The target is a putative toxin component of a toxin-antitoxin system, a PIN family protein from Pseudomonadota. Its binding site is a patch of helices and adjoining loops where aromatic side chains lie among charged ones. The binder is a 68-residue minibinder that meets this patch with two helices.

Target sequence: MRVVLDTNVVVSGLMLPASRPGRILAAWEAGLFLLVTSDDLLAELADVLDQPKIRRRVRWSKDSIDDYVSTMRAFSHVVNARQYRRPIVRDINDDIVLATMVAGRADWLVTGDKDFLVLAEGYPILSPAAFWLRHGW

Starting binder: MSEEEKEFYKEKREAFKEFRELLYKRDAEEESNGSGNDDDDDEFEKANKRILRKFRIFGRKFKKLKEQ

A model of the two together, with the target as the first chain:
Amino acid sequence: MRVVLDTNVVVSGLMLPASRPGRILAAWEAGLFLLVTSDDLLAELADVLDQPKIRRRVRWSKDSIDDYVSTMRAFSHVVNARQYRRPIVRDINDDIVLATMVAGRADWLVTGDKDFLVLAEGYPILSPAAFWLRHGW
Amino acid sequence: MSEEEKEFYKEKREAFKEFRELLYKRDAEEESNGSGNDDDDDEFEKANKRILRKFRIFGRKFKKLKEQ
């Protein structure tokens, strides 16, 4: 099963390891699904983890952020979301998480962002709670 | 799965278990007392770097296994 995790799901899981996002990250670490990502999405994760508000809660140095992101890259299916160009999906490629989902042919995108969740009729998008209820035990 | 692959996944599982324990310890300290003093921050930083360095090593090993 190929899954894209929205940046906020990863960040929330690191800040709140007992939460549903945290348990979803733990499922990935246990090898229960293949994480699909892109270098653009990983760069976004590194940037968000480096914000002062987030750094105070995660308590990672910049070096530790880079090591975690490199680990995620090593254990993920990394796709090139920028070069995915199809006329039908051109507008979706303007958003990096949606472009990564399409380019990687992910089975699911997991996000708490309501702007993405309203697309669920046309795309395989689940909230963390819905994803956990469907797959987690 | 080869014995090498079995050993790798066992080591990876143990490293991520240690990582999870560190994250849970961080949260337990916040609930009981808020942030710790400077000595607690130094110990957390040392533990965090040690675990994440293990992940760097696992990343290289994993790539080598996939190339085989």
């Amino acid at each position: 099963m190929r899954v894209v995790l929205d940046t906020n799901v990863v960040v929330s899981g690191l800040m709140l390891p007992a939460s549903r996002p945290g348990r979803i990250l733990a499922a990935w670490e246990a090898g229960l699904f293949l994480l699909v990502t892109s270098d653009d999405l990983l760069a976004e994760l590194a940037d968000v983890l480096d914000q002062p508000k987030i750094r105070r809660r995660v308590r990672w140095s910049k070096d530790s952020i880079d090591d975690y992101v490199s680990t995620m890259r090593a254990f993920s299916h990394v796709v090139n979301a920028r070069q995915y160009r199809r006329p039908i999906v051109r507008d979706i490629n303007d958003d990096i998480v949606l472009a990564t989902m399409v380019a990687g042919r992910a089975d699911w995108l997991v996000t708490g962002d309501k702007d993405f969740l309203v697309l669920a009729e046309g795309y395989p998008i689940l909230s963390p709670a819905a994803f956990w209820l469907r797959h987690g035990w | 799965m080869s014995e090498e692959e079995k050993e790798f996944y066992k080591e990876k599982r143990e490293a991520f278990k240690e990582f999870r324990e560190l994250l849970y310890k961080r949260d337990a300290e916040e609930e009981s007392n808020g942030s710790g003093n400077d000595d607690d921050d130094d110990e957390f930083e040392k533990a965090n770097k040690r675990i994440l360095r293990k992940f760097r090593i696992f990343g290289r090993k994993f790539k080598k296994l996939k190339e085989q």

All the structures here are computer models, and every effect on binding is predicted from them rather than measured. Each step changes the working design, which is the best one so far and, to begin with, the starting binder.

The first step makes R26Q and E45D. Set against the working design, the variant is predicted to bind less well. The binder's Arg26, in helix 1, hydrogen-bonds to the backbone of target Leu14, Met15 and Val58, while its Glu45, in helix 2, bonds to target Ser61. Glutamine may lack arginine's reach, but the variant has no reliable placement on the target, so its contacts are unknown.

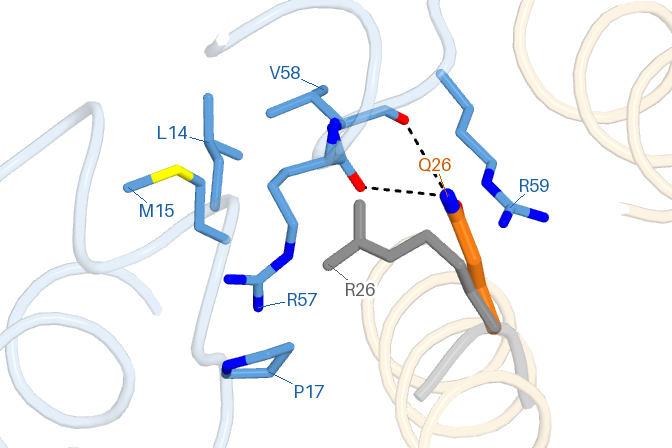
R26Q near target Leu14, Met15 and Val58, with the old side chain gray, the new one orange and target residues blue. Dashes in these pictures mark polar contacts in a single prediction; only those that persist from model to model count as bonds in the text.

If R20K and N48E go ahead, the working design is expected to remain the better binder. Binder Arg20 rests on target Ala26 and forms a salt bridge with target Glu29, and binder Asn48 hydrogen-bonds to target Trp60. Lysine keeps the charge but loses arginine's flat, forked tip, and glutamate would put a charge beside an aromatic ring. Either could matter, as the variant's position is uncertain.

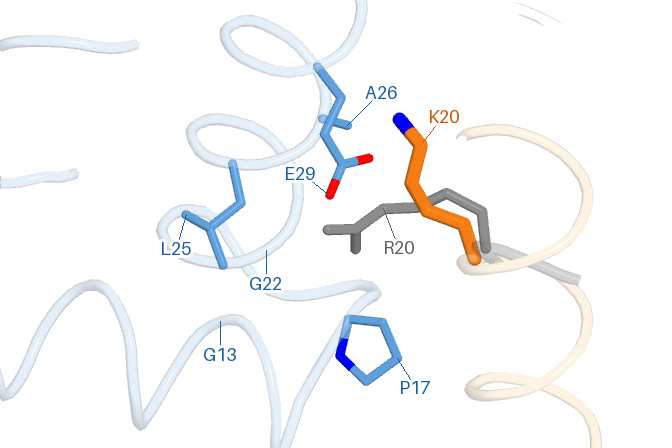
R20K laid onto the earlier design's pose, near target Ala26 and Glu29.

With F16K and Y24W, predicted binding is badly impaired. The binder's Phe16 lies against target Glu29, and its Tyr24 covers target Pro17 and Ala18. The variant finds no convincing fit. Lysine might pair with the glutamate, but it gives up a broad packing surface, and tryptophan may be too bulky for the loop.

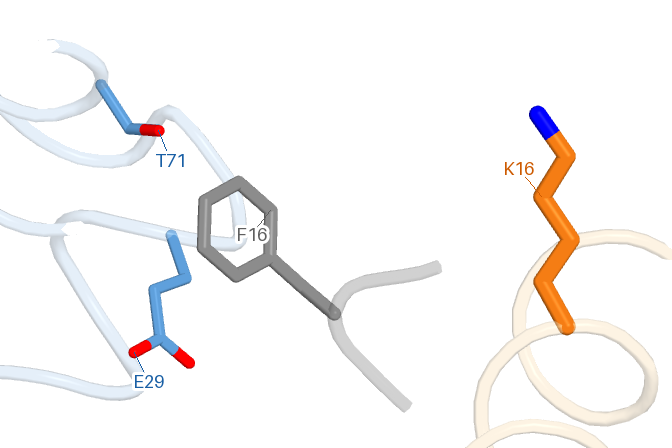
F16K laid onto the earlier design's pose, near target Glu29 and Thr71.

Carrying F19V and F62N, the binder is predicted to form a much weaker interaction. Its Phe19 nestles among target Leu14, Trp60 and Tyr68, and its Phe62 meets target Phe75. A small valine and a polar asparagine probably leave these hydrophobic patches poorly covered, though the model cannot place the variant with confidence.

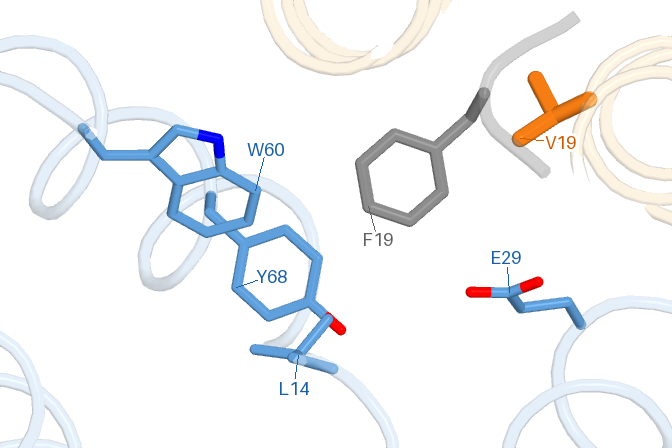
F19V beside target Leu14, Trp60 and Tyr68.

Next come R20T and Y24I, which greatly underperform the working design in the prediction. Threonine cannot make the salt bridge to target Glu29, and isoleucine offers no flat ring to target Pro17. Both also branch close to the backbone, which can disfavor a helix. No dependable binding mode emerges to test these explanations.

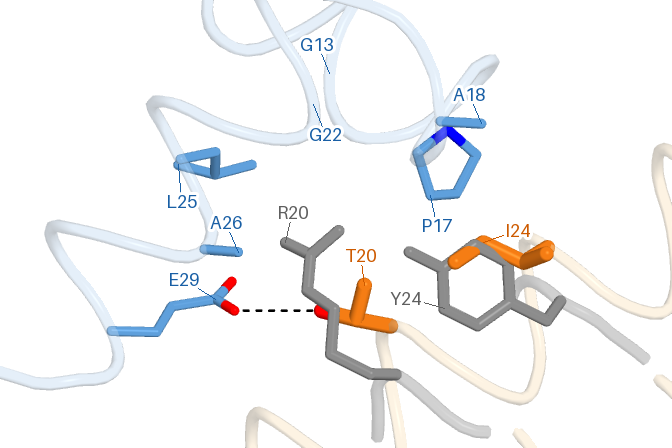
R20T and Y24I near target Pro17, Ala26 and Glu29.

The L23M and N48I variant is compared with the working design, and its computed binding is far superior. Binder Leu23 touched only target Pro17, whereas the longer, flexible methionine also reaches target Leu14 and Trp60. Isoleucine at binder position 48 gives up the hydrogen bond to that tryptophan and keeps the packing. Together they seem to give Trp60 a more hydrophobic surround, and both changes enter the working design.

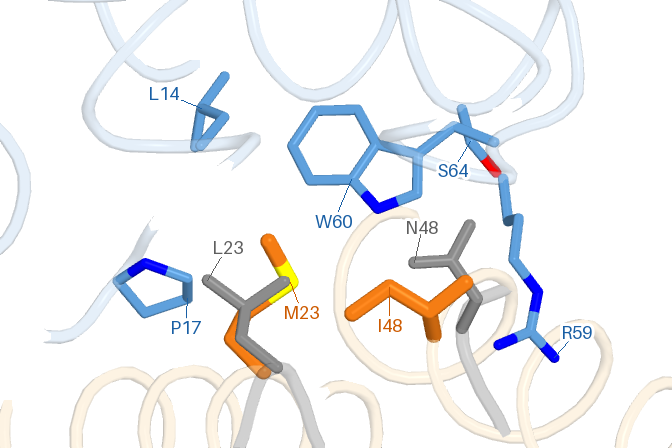
L23M and N48I around target Leu14, Pro17 and Trp60.

Should E18L and E30M go ahead, the working design is expected to be roughly matched, so it stays as it is. Binder position 18 makes no lasting target contact with either side chain. Binder Glu30 loses its salt bridge to target Arg59, and the methionine only grazes target Arg57. That bridge appears dispensable here.

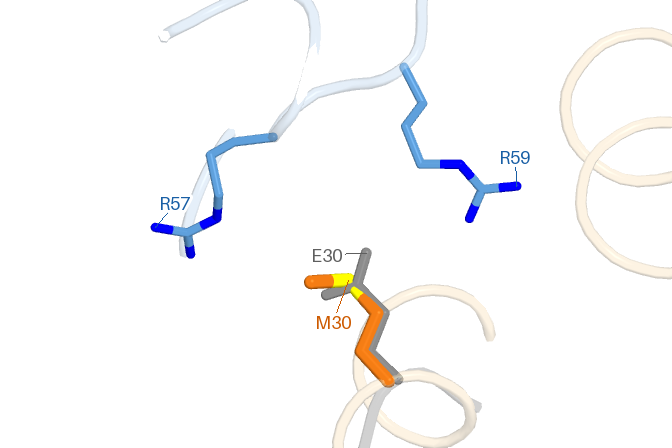
E30M near target Arg57 and Arg59.

Modelled binding drops sharply with R53M and R56Y. In helix 2, the binder's Arg56 packs against target Asp67 and forms a salt bridge with it, while its Arg53 brushes the same residue. The variant cannot be reliably positioned, plausibly because both positive charges facing that acid are gone.

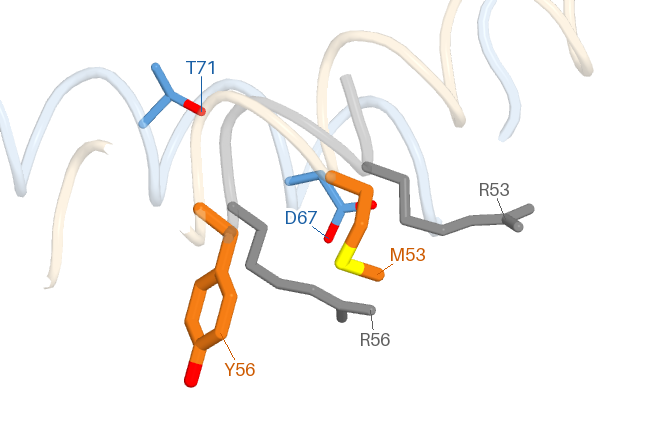
R56Y and R53M near target Asp67 and Thr71.

With E30D and F44L, the binder's computed interaction is weaker than the working design's. The aspartate keeps the salt bridge to target Arg59. Binder Phe44, however, lay against target Arg59 and Trp60, and the smaller leucine holds neither. The lost packing may explain the decline, although binder Asp41 also loses its bridge to Arg59.

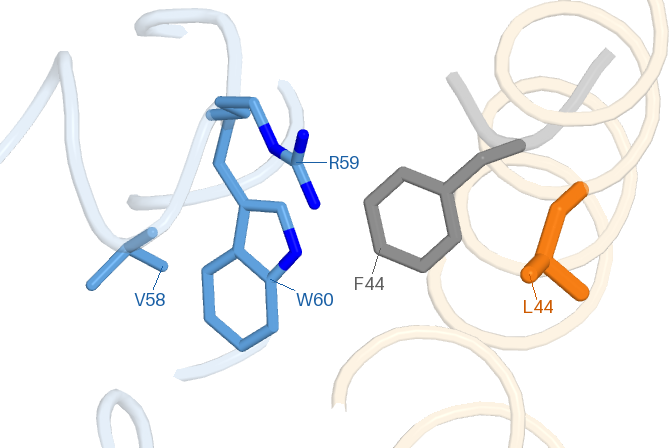
F44L beside target Val58, Arg59 and Trp60.

The pair G59A and F62M is predicted to outperform the working design. Alanine at binder position 59, a better helix former than glycine, adds light touches on target Ser70 and Thr71. Methionine keeps the old ring's contact with target Phe75 and adds target Ala74. Nearby, binder Lys66 gains hydrogen bonds to the backbone of target Ala74 and Ser76, suggesting that this end of helix 2 sits more snugly. Both changes are kept.

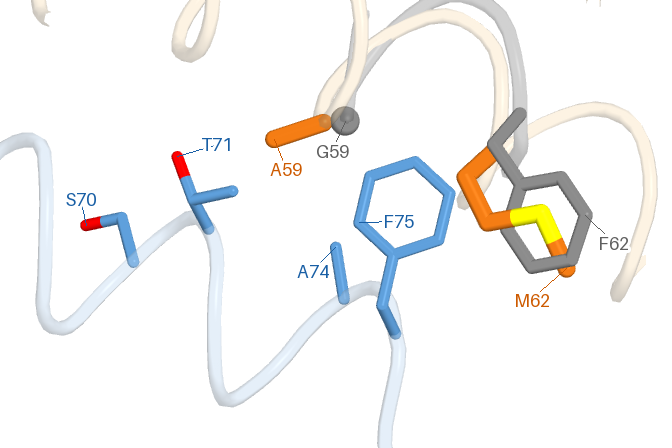
F62M and G59A facing target Ser70, Thr71, Ala74 and Phe75.

Measured against the working design in the model, the R13Q and E45D variant has superior predicted binding. Binder Arg13 had no stable contact, but glutamine hydrogen-bonds to the backbone of target Glu29, a bond that binder Lys12 now gives up. Binder Glu45 had come to pair with target Arg59, and aspartate preserves that salt bridge. Both changes carry forward. The presence of E45D here points to R26Q as the trouble in the first step, though the surrounding design has changed.

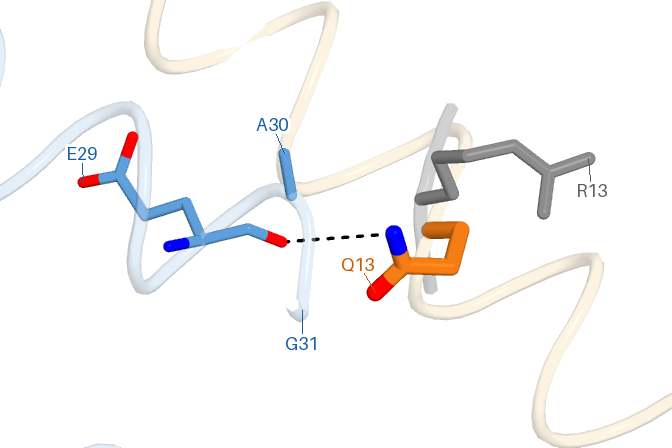
R13Q near target Glu29, Ala30 and Gly31.

If R20Q and D27N are made, the working design is expected to be by far the better binder. Glutamine still rests on target Ala26, but the salt bridge to target Glu29 becomes a neutral hydrogen bond, and binder Gln13 and Phe19 lose touch with that glutamate. Asparagine meets target Pro17 just as binder Asp27 did. The missing positive charge is the likelier cause.

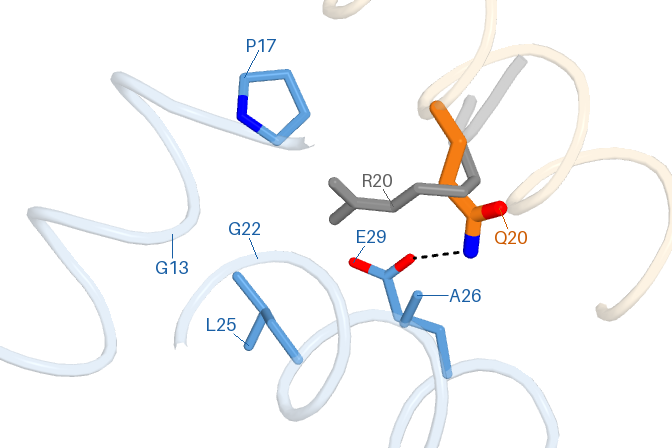
R20Q near target Ala26 and Glu29.

Combining R20Q with E31M leaves predicted binding severely impaired, with no trustworthy placement on the target. Binder Glu31 had no regular target contact to lose, so suspicion again falls on removing the arginine that pairs with target Glu29.

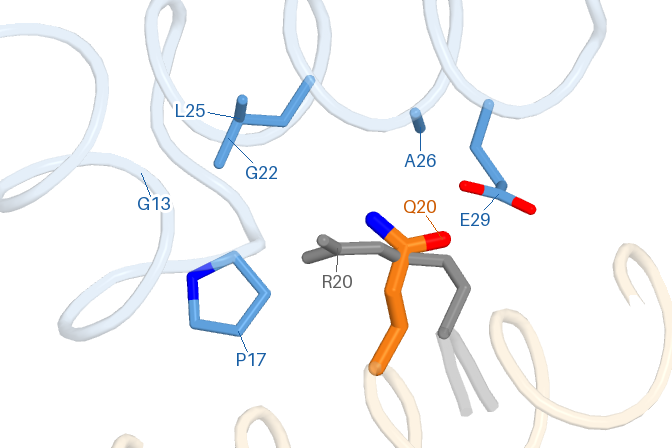
R20Q with target Leu25, Ala26 and Glu29.

Carrying F8Y and A59G, the binder makes a far weaker modelled interaction. Its Phe8 packed against target Phe75, which the more polar tyrosine only skims. The return to glycine removes the light contacts with target Ser70 and Thr71 and may loosen helix 2. Both changes affect the area around Phe75, so their effects cannot be separated.

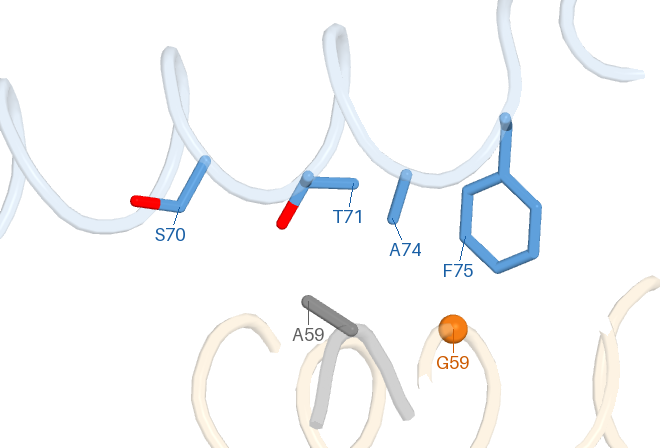
A59G facing target Ser70, Thr71, Ala74 and Phe75.

For D27N and K49A, predicted binding about matches the working design, and neither change is adopted. Asparagine retains the contact with target Pro17. Binder Lys49 only brushed target Ser61 and Ser64, and alanine still brushes the latter. That D27N is tolerated here strengthens the case that R20Q caused the large loss when the two were paired.

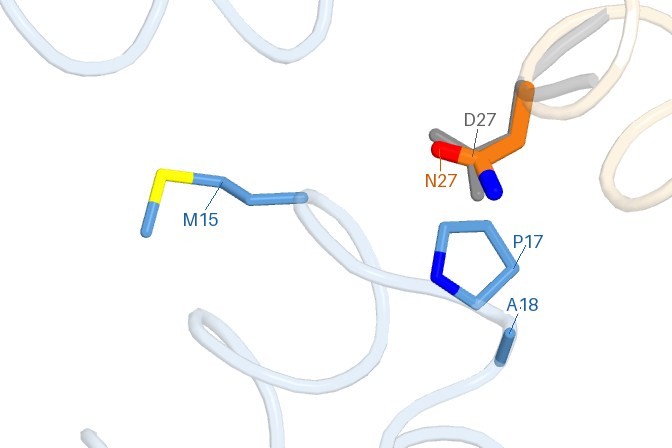
D27N near target Met15, Pro17 and Ala18.

Set beside the working design, the Y24E and F55I variant has far inferior computed binding. Glutamate hardly reaches target Pro17, which the binder's tyrosine covered, and binder Met23 loses that proline too. Isoleucine at binder position 55 still packs against target Thr71 and adds target Phe75, but the backbone hydrogen bond to Thr71 disappears. Uncovering the proline and shifting helix 2 could both contribute.

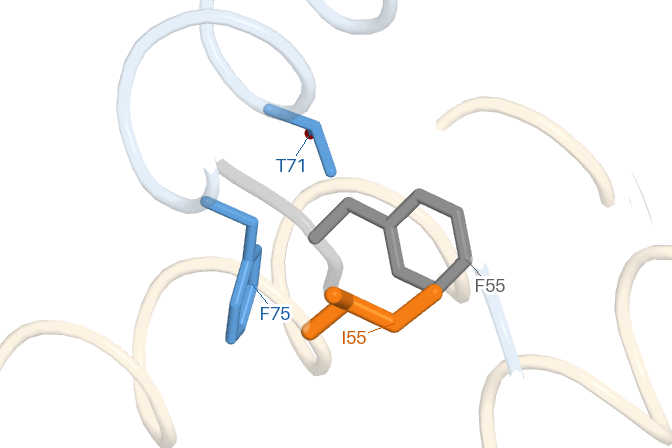
F55I beside target Thr71 and Phe75.

With F8G and K12L in place, the working design is expected to remain much the stronger binder. Leucine packs against target Phe75, as binder Lys12 did. Glycine, with no side chain, loses the contact that binder Phe8 made with the same ring and may fray helix 1, making it the more likely source of the loss.

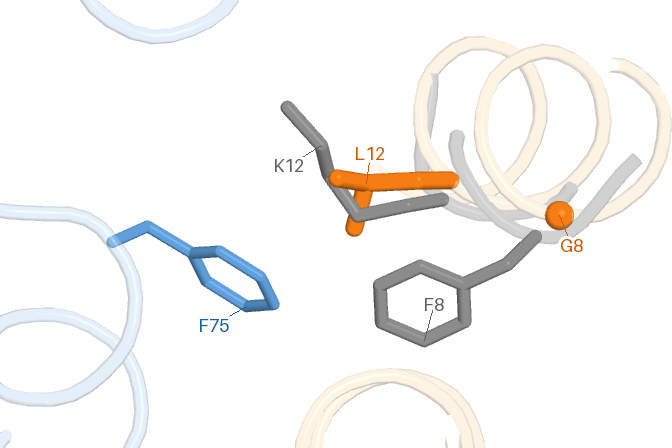
K12L and F8G next to target Phe75.

Under F16D and I48M, predicted binding deteriorates greatly. Binder Phe16 by now spans target Glu29, Thr71 and Phe75. Aspartate would remove that packing and put a negative charge near the glutamate. Methionine might still cover target Trp60 as binder Ile48 does, but the variant's placement is too uncertain to tell.

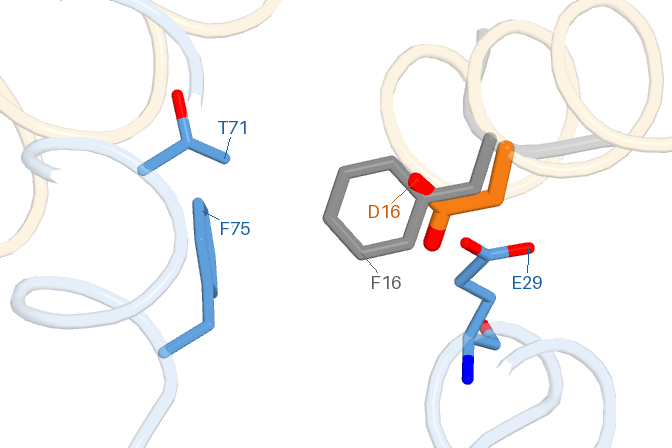
F16D laid onto the earlier design's pose, near target Glu29, Thr71 and Phe75.

The best design overall carries R13Q, L23M, E45D, N48I, G59A and F62M. It has a confidently modelled interface and is predicted to bind far better than the starting binder.

Final binder: MSEEEKEFYKEKQEAFKEFRELMYKRDAEEESNGSGNDDDDDEFDKAIKRILRKFRIFARKMKKLKEQ

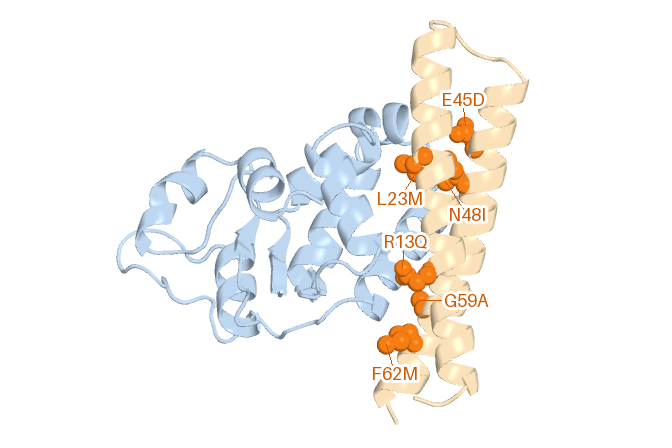
The whole final complex, with the target pale blue, the binder pale orange and side chains that differ from the start as orange spheres.

What the predictions favor for this target is hydrophobic cover over two aromatic patches, though changes always came in pairs and single positions are judged by inference. Around target Trp60 and Tyr68, the binder does best with Phe19, Met23 and Ile48, supported by Leu52. Around target Phe75 and Thr71, it does best with phenylalanines at 8, 16 and 55, methionine at 62 and alanine at 59. The flat ring of binder Tyr24 suits target Pro17.

Among the polar contacts, the predictions favor binder Arg20 opposite target Glu29, Arg56 opposite target Asp67, and Gln13 and Arg26 reaching the target's backbone. Binder positions 18, 27, 30 and 49 look more forgiving. The changes to avoid are neutralizing Arg20, shrinking the interface's aromatic side chains or making them charged, and putting glycine in the helices where they face target Phe75.